The binder covered a patch of short strands and adjoining loops on deoxyuridine 5'-triphosphate nucleotidohydrolase from Araneidae, where hydrophobic side chains lay between acidic ones. It was a 125-residue nanobody, numbered here sequentially along its chain, as is the target. Nothing was assayed; all structures and effects on binding were computed predictions.

Target sequence: MVGRINFCKTILNAQIPTRSTEDSVGYDLFTPYEVSINPEEKQKEIDTGIAMEMNGKYFGYIRSKSRLAKNNPDLFLKAGVVDPGYRGSIKVLLHNKGQTTIMFNAGDAIAQLLFIPVYLPELIEVSKIDNETQRGTRGFGQVYYDYIQK

Starting binder: QVQLVESGGGLVQAGGSLRLACIASGRTFSEYLMAWFRQAPGKEREFVAAIGRSGDNAYYGESVKGRFTISRDNAKNTVYLQMNRLKPEDTAVYFCAAQVFSGALRISPENLRFWGQGTQVTVSS

The two are predicted to dock like this:
């Protein structure tokens, strides 16, 4: 059975997220109004005008759209985790690192929203970690170094 | 497709005012972002002002903010640039430009497809 997530509009002309195809994993997030992002504007907050009633062990993950990112290499999305208990209007934060103003029309897709299951174990502090594994305390390529020291 | 014709340029004394108009012909004007750019001799085209499709939101270059006002009349397919408190530094050819877009638009000359032929504004001291 496919789950349901309730959405409501907090701005009159807002659009509920949609997938562009049945195979897409992301649901488009739209701006309900015209947006301009000035050169070097670090945190343009865009209110999508929608809120969601997300339940369970999921989080909302706001990410760039591939074509938007490709066509606008100086436009960056910031902060993208939406906790399942958040009931406020969903905001998208954009950073224009370029030297020209970037515009969106009302109704343009500005990001995408993914629903990702998350593992939430109890975290227990201990004084020592058992490092009797193949990897041990090795990180960032040290497996190769250990191999050649033999 | 759209064709753009500017008018209203001319000679004006410093401190004076001038109103440019740009009349669009062709397909639906109300779908276009409209912009004004200017180019002084030997310089690159400089952004002056832009206005969204509805006319509700206007954006200005730093050098003209507070002195120039862009507006549009979608019923007459016309965009206007009211230029007040003109300075000799405002002397340039003023171009009207238009773009239909979906998704982000960077407002720079290479991203605007339709251009008028320009109108000369000369501000004497």
């Amino acid at each position: 059975m496919v789950g349901r997530i309730n959405f409501c509009k907090t701005i009159l002309n807002a659009q509920i997220p949609t997938r562009s195809t049945e195979d897409s994993v992301g649901y488009d997030l739209f701006t309900p109004y015209e947006v301009s992002i000035n050169p070097e504007e670090k945190q343009k907050e865009i209110d999508t005008g929608i809120a969601m009633e997300m339940n369970g062990k999921y989080f909302g993950y706001i990410r760039s759209k591939s074509r938007l990112a490709k066509n606008n290499p100086d436009l960056f999305l910031k902060a993208g985790v939406v906790d399942p208990g958040y009931r406020g209007s969903i905001k998208v934060l954009l950073h224009n690192k370029g030297q020209t103003t970037i515009m969106f029309n009302a109704g343009d897709a500005i990001a995408q929203l993914l629903f990702i299951p998350v593992y939430l174990p109890e975290l227990i502090e201990v004084s020592k970690i058992d490092n009797e594994t193949q990897r041990g305390t090795r990180g960032f390529g040290q497996v190769y170094y250990d191999y050649i020291q033999k | 497709q759209v064709q753009l014709v500017e008018s209203g340029g001319g000679l004006v004394q410093a401190g004076g005012s001038l109103r440019l108009a740009c009349i669009a012909s062709g397909r639906t004007f109300s779908e276009y972002l409209m912009a004004w750019f200017r180019q002084a001799p030997g310089k690159e085209r400089e952004f002056v002002a832009a206005i969204g499709r509805s006319g509700d939101n206007a954006y200005y270059g730093e050098s003209v903010k507070g002195r120039f006002t862009i507006s549009r009349d979608n019923a007459k397919n016309t965009v206007y640039l009211q230029m007040n408190r003109l300075k000799p530094e405002d002397t340039a050819v003023y171009f009207c430009a238009a773009q239909v877009f979906s998704g982000a638009l960077r407002i720079s000359p290479e991203n605007l497809r339709f251009w008028g032929q320009g109108t000369q504004v000369t501000v004497s001291s």

The binder's CDR3 ran along a target strand, with Leu105 and Ile107 hydrogen bonding, backbone to backbone, to target Met103 and Thr101. Binder Leu33, Tyr59, Phe101 and Ile107 gathered around that methionine, while Arg53 and Asn57 in CDR2 bonded to target Glu34. Each variant was made by mutating the best binder so far, called the template, beginning with this one.

With Phe101 to Tyr and Leu105 to Asn in place, predicted binding was far weaker than for the template. In CDR3, Phe101 had rested against target Met103, Phe104 and Asn105, and Leu105 had paired with the target strand. Both mutations added polarity to this central region, a plausible cost, but the variant could not be placed reliably enough to read new contacts.

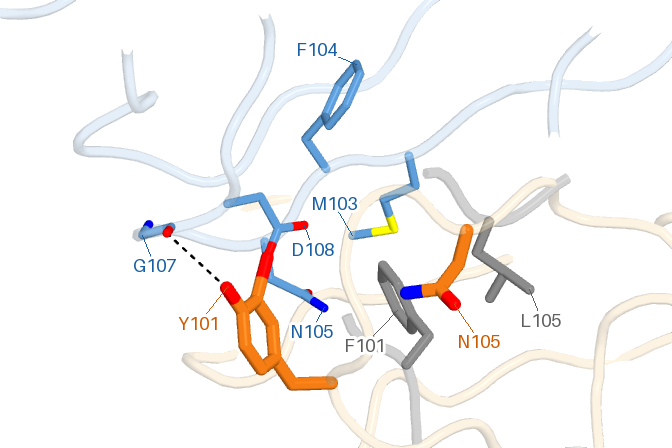
Phe101 to Tyr and Leu105 to Asn near target Met103, Phe104 and Asn105, with old side chains gray, new ones orange and target residues blue. Each close-up shows one of several predicted models, with close polar atoms joined by dashes; the text counts only contacts that most of the models share.

Arg53 to Gln with Ala104 to Gly, against the template: about equivalent in predicted binding. In CDR2, Gln53 kept the backbone hydrogen bond to target Glu34 and the contact with target Asn105, suggesting that arginine's charge was dispensable. In CDR3, losing the alanine methyl left Gly104 only grazing target Phe104, perhaps offset by a new bond from binder Ser54 to target Glu34. Neither mutation was kept.

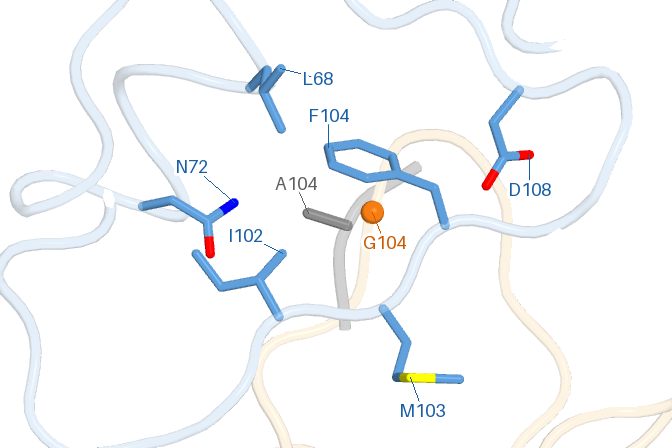
Ala104 to Gly beside target Met103, Phe104 and Asp108.

For modelled binding, Glu31 to Arg with Phe101 to Tyr was strongly detrimental. The charge reversal in CDR1 affected a residue with no steady target contact, whereas the tyrosine added a hydroxyl to a ring within the interface. That made tyrosine the likelier cause, although no dependable complex emerged to confirm it.

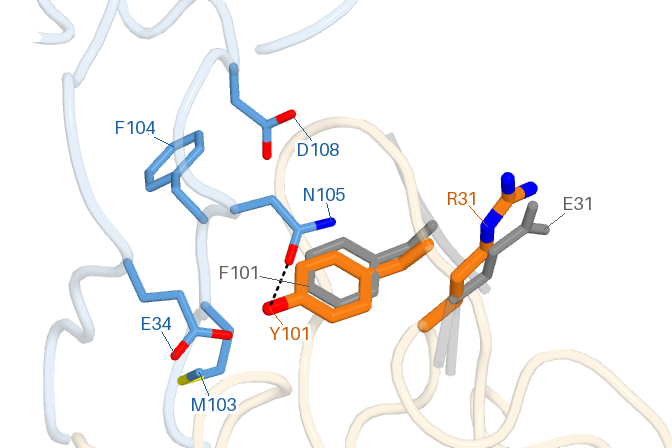
Phe101 to Tyr and Glu31 to Arg, with target Glu34, Met103 and Asn105.

Bearing Thr28 to Ala and Phe101 to Tyr, the binder was predicted to bind much less strongly. Thr28 in CDR1 had made no lasting contact with the target, and the variant's placement was uncertain. Suspicion again fell on the tyrosine, since burying a hydroxyl is costly unless it finds a hydrogen-bonding partner.

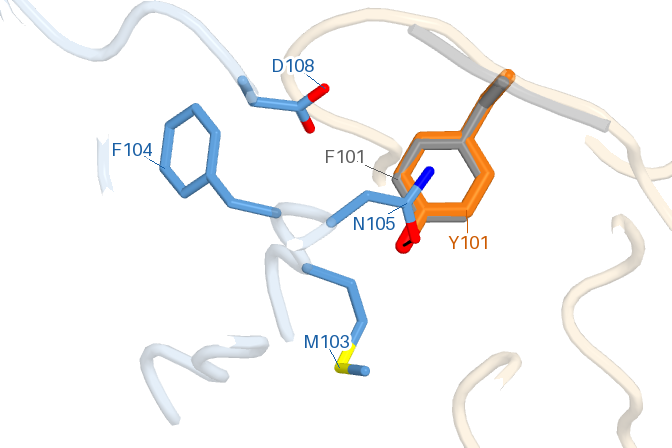
Phe101 to Tyr beside target Met103, Phe104, Asn105 and Asp108.

All told, the Ser102 to Asn and Leu105 to Tyr variant was expected to bind far more weakly. In CDR3, Ser102 had only brushed target Asp108, while Leu105 had bonded to the backbone of target Met103. A bulky ring might have disturbed the loop shape needed for that pairing, but the new geometry was unresolved.

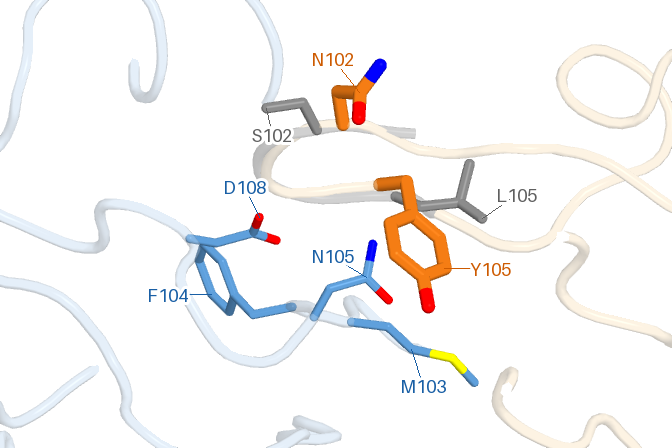
Leu105 to Tyr and Ser102 to Asn near target Met103 and Asp108.

With Ala58 to Thr and Phe101 to Tyr in place, computed binding was far weaker than for the template. Ala58 in CDR2 had no steady partner on the target, and the variant found no convincing fit. Tyr101 had now fared badly with four different companions, which implicated it strongly even though it was never tested alone.

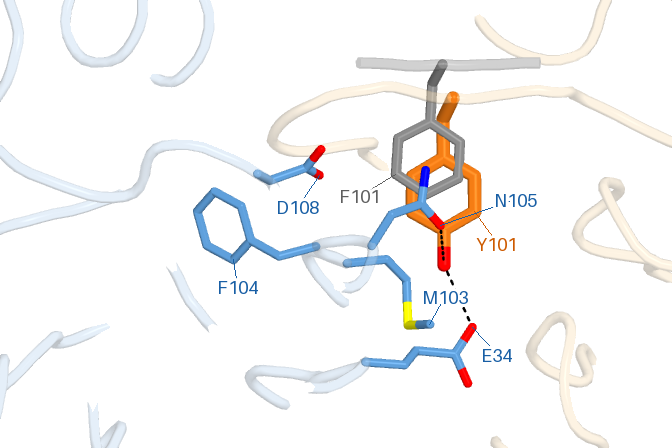
Phe101 to Tyr with target Glu34, Met103, Phe104 and Asn105.

Leu105 to Pro with Ser108 to Pro, against the template: far weaker in the prediction. Proline lacks an amide hydrogen and restricts the backbone, so it probably suited the pairing of binder position 105 with target Met103 poorly. Ser108, further along CDR3, had only skimmed target Thr100. Neither proline's contacts could be established.

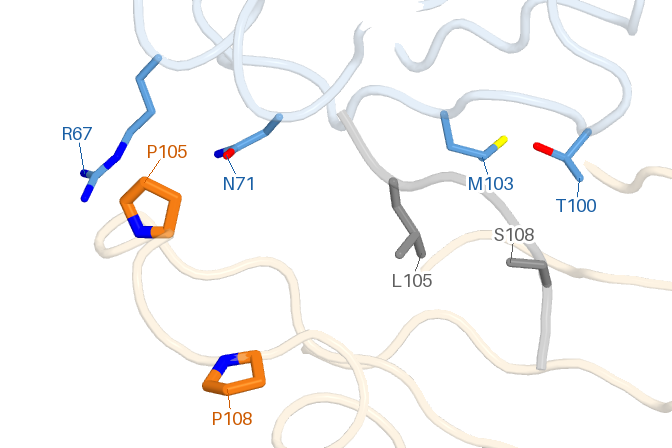
Leu105 to Pro and Ser108 to Pro, laid onto the template's pose, near target Thr100 and Met103.

For predicted binding, Gly52 to Pro with Leu105 to Ala was highly detrimental. Gly52 had sat at the fringe of target Glu34, and proline may have strained CDR2. Alanine could in principle keep the backbone bond to target Met103, but might support CDR3 less well than leucine. Without a trustworthy complex, both explanations stayed open.

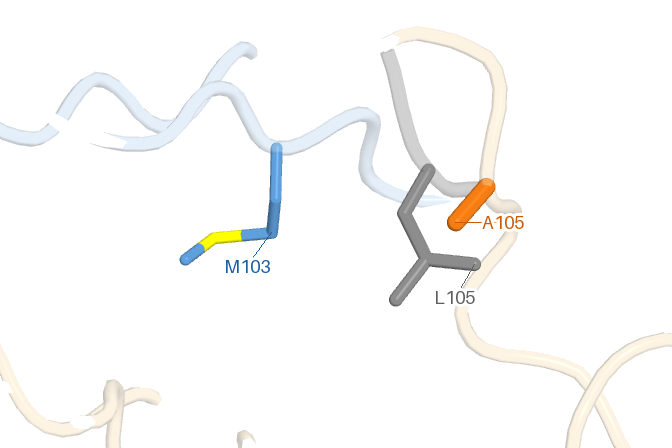
Leu105 to Ala, laid onto the template's pose, beside target Met103.

Bearing Asn57 to Ser and Ala104 to Ile, the binder was modelled as binding much less strongly. Asn57 had hydrogen bonded to target Glu34, and Ala104 had fitted against target Phe104. Serine may have been too short, or branched isoleucine too large; the variant's position was too uncertain to tell.

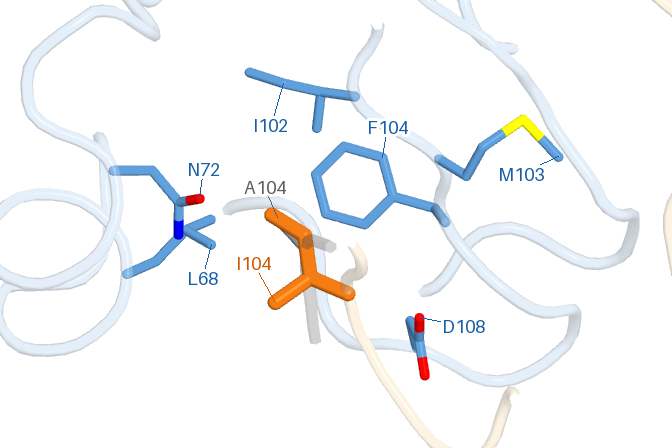
Ala104 to Ile among target Leu68, Ile102 and Phe104.

All told, the Leu105 to Met and Arg106 to Leu variant was predicted to bind far more weakly. These CDR3 neighbours had lain along the target strand, Leu105 bonding to target Met103 and Arg106 leaning on target Ile102. Both replacements were hydrophobic, yet no reliable arrangement resulted, and the old contacts did not explain the loss. The starting design remained the template.

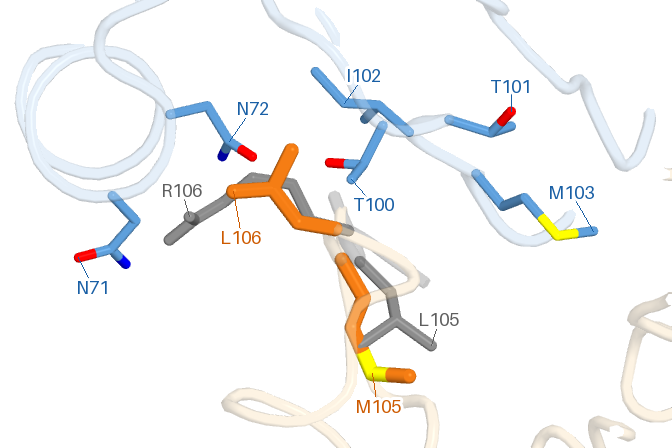
Arg106 to Leu and Leu105 to Met near target Ile102 and Met103.

With Tyr59 to Phe and Ser108 to Leu in place, predicted binding was stronger than for the template. In CDR2, Phe59 stayed against target Ser36 and exchanged target Met103 for Thr101. Leu108 settled against target Thr100, which serine had hardly reached. Threonine carries a methyl group, so either nonpolar replacement could have helped.

Elsewhere, binder Ser54 gained a backbone hydrogen bond to target Glu34, binder Asn57 moved its bond from target Glu34 to Ser36, and binder Ile107 lost its contact with target Met103. The two mutations could not be credited separately, and both passed into the new template.

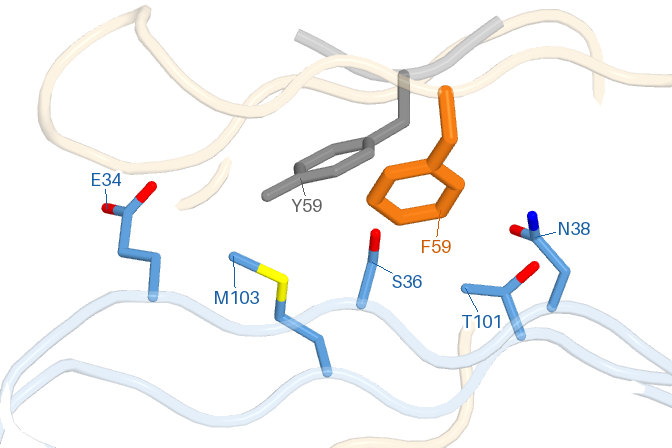
Tyr59 to Phe beside target Ser36, Thr101 and Met103.

Asn57 to Val with Ser102 to Lys, against the template: stronger in computed binding. Val57 gave up asparagine's hydrogen bond to target Ser36, but made a backbone bond to target Glu34 and nestled against that residue and target Met103. Lys102, like serine, only brushed target Asp108, with no salt bridge evident. The contacts pointed toward valine's compact hydrophobic fit, although longer-range attraction from lysine could have contributed. This variant became the template.

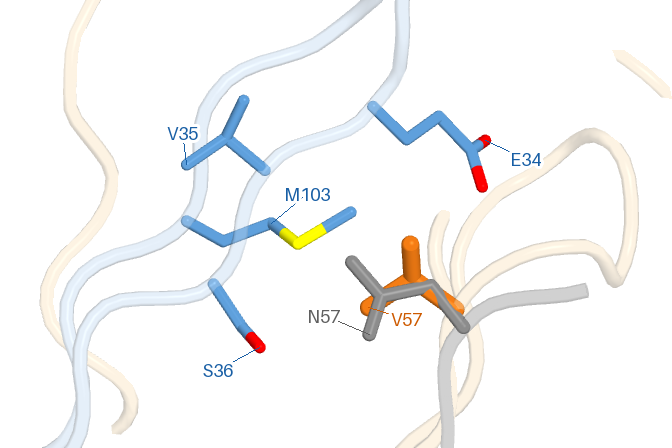
Asn57 to Val beside target Glu34, Ser36 and Met103.

For expected binding, Gly52 to Ile with Ile107 to Leu was strongly detrimental. Gly52 had lain just within reach of target Glu34 and Met103, while Ile107 had both paired with and rested on target Thr101. Added bulk in CDR2 or altered branching in CDR3 could have spoiled the fit, but no credible complex showed which.

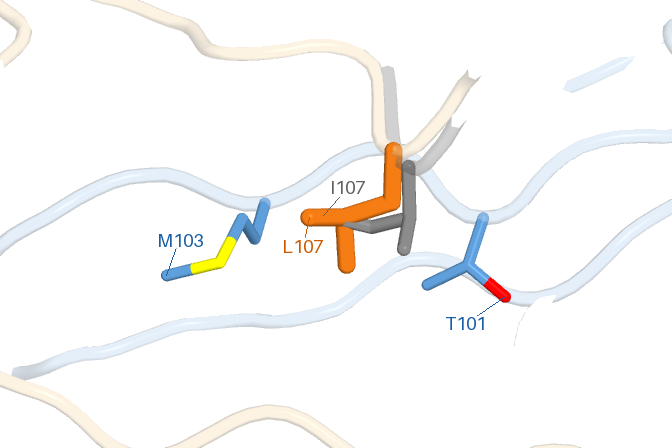
Ile107 to Leu beside target Thr101 and Met103.

Bearing Gly103 to Ser and Leu105 to Ile, the binder was predicted to bind far less strongly. Ile105 preserved the backbone pairing with target Met103, but Ser103 lost glycine's backbone hydrogen bond to target Asp108. Binder Arg53 also left target Asn105, while binder Phe59 gained contact with target Met103. Glycine may have allowed a CDR3 turn that serine disfavored, though a cost from isoleucine was not excluded.

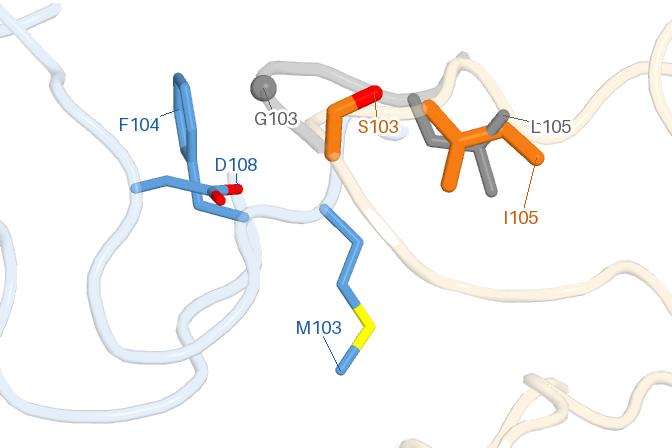
Leu105 to Ile and Gly103 to Ser near target Met103, Phe104 and Asp108.

All told, the Arg53 to Met and Ile107 to Phe variant bound much more weakly in the model, and its contacts could not be assigned. Glutamine had earlier preserved the contacts of binder position 53 with target Glu34 and Asn105, so lost charge alone seemed an unlikely cause. Methionine's lack of polar groups, or a ring crowding target Thr101, was more plausible.

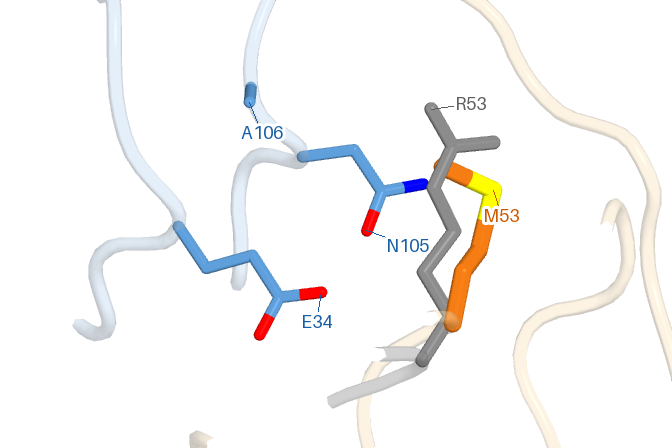
Arg53 to Met near target Glu34, Asn105 and Ala106.

With Ser54 to Arg and Val57 to Lys in place, predicted binding was far weaker than for the template. Both CDR2 positions kept backbone bonds to target Glu34, and binder Asp56 added one, but Arg54 traded serine's other hydrogen bond to that glutamate for simple packing. Lys57 shifted from target Met103 to Ser36 and approached target Lys44. Repulsion between the lysines, with the lost interactions, probably outweighed any attraction to the glutamate.

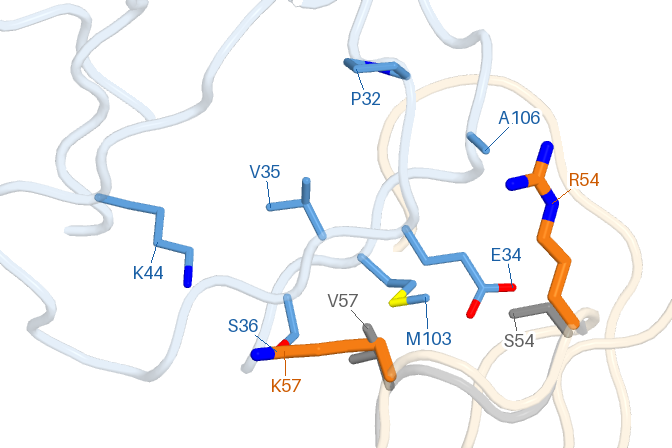
Val57 to Lys and Ser54 to Arg near target Glu34, Ser36, Lys44 and Met103.

Val57 to Arg with Phe101 to Trp, against the template: far weaker as modelled. Both original residues had touched target Met103, and both replacements were larger. Arginine might have been repelled by target Lys44, and tryptophan might have overfilled phenylalanine's site. These remained guesses, as the variant had no well-defined placement.

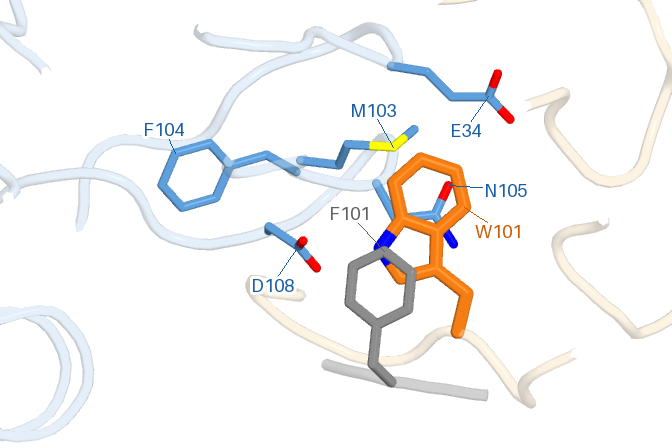
Phe101 to Trp beside target Met103, Phe104 and Asn105.

For predicted binding, Gly52 to Phe with Val57 to Asn was detrimental. Phe52 reached target Glu34, Val35 and Met103, and binder Phe59 also met the methionine, but binder Arg53 lost its hold on target Glu34 and Asn105. The restored Asn57 hydrogen bonded to target Glu34 without valine's packing. The new ring may have gained its contacts by displacing its neighbour, and the reversion may have added to the cost. The template was unchanged.

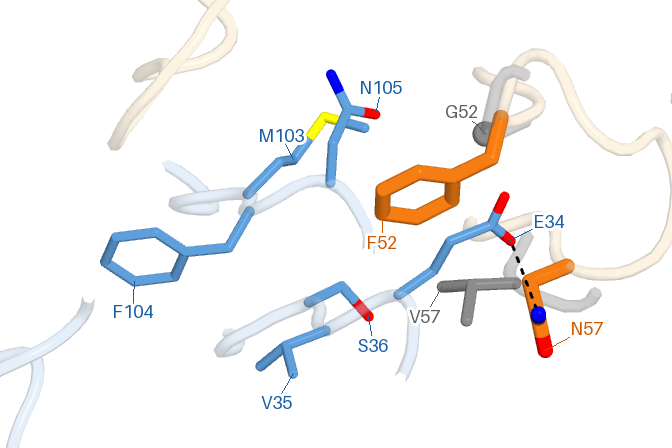
Gly52 to Phe and Val57 to Asn near target Glu34, Val35 and Met103.

The best design overall carried Asn57 to Val, Tyr59 to Phe, Ser102 to Lys and Ser108 to Leu. It was predicted to bind far better than the start, with moderate confidence in its interface.

Final binder: QVQLVESGGGLVQAGGSLRLACIASGRTFSEYLMAWFRQAPGKEREFVAAIGRSGDVAFYGESVKGRFTISRDNAKNTVYLQMNRLKPEDTAVYFCAAQVFKGALRILPENLRFWGQGTQVTVSS

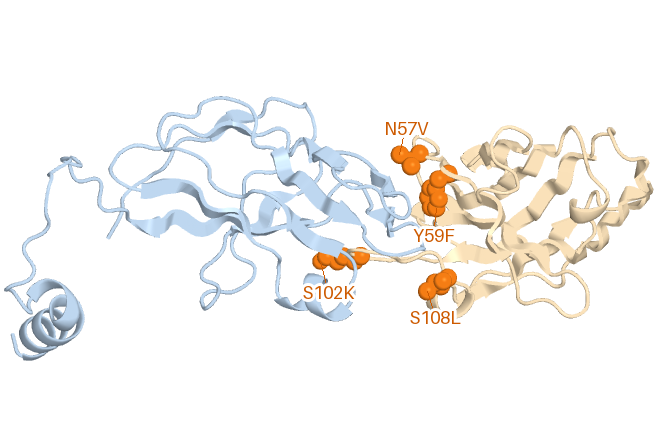
The final complex, with the target pale blue, the binder pale orange and side chains differing from the start as orange spheres.

The predictions favored a binder that paired its CDR3 backbone with target Thr101 and Met103 and surrounded the methionine with nonpolar side chains, here Leu33, Val57 and Phe101. In CDR3, the preferred set was phenylalanine at 101, glycine at 103, a very small residue at 104, Leu105 and Ile107 along the strand, and Leu108 against target Thr100. In CDR2, it was Arg53 and Ser54 hydrogen bonding to target Glu34, with a compact hydrophobic residue at 57 and phenylalanine at 59.

Because mutations came in pairs, each single-position preference remained an inference. On that footing, the predictions argued against giving the binder a hydroxyl or larger ring at 101, any tested replacement at 105 or 107, added bulk at 52, 103 or 104, or long positive side chains at 54 and 57, despite the target glutamate beside them.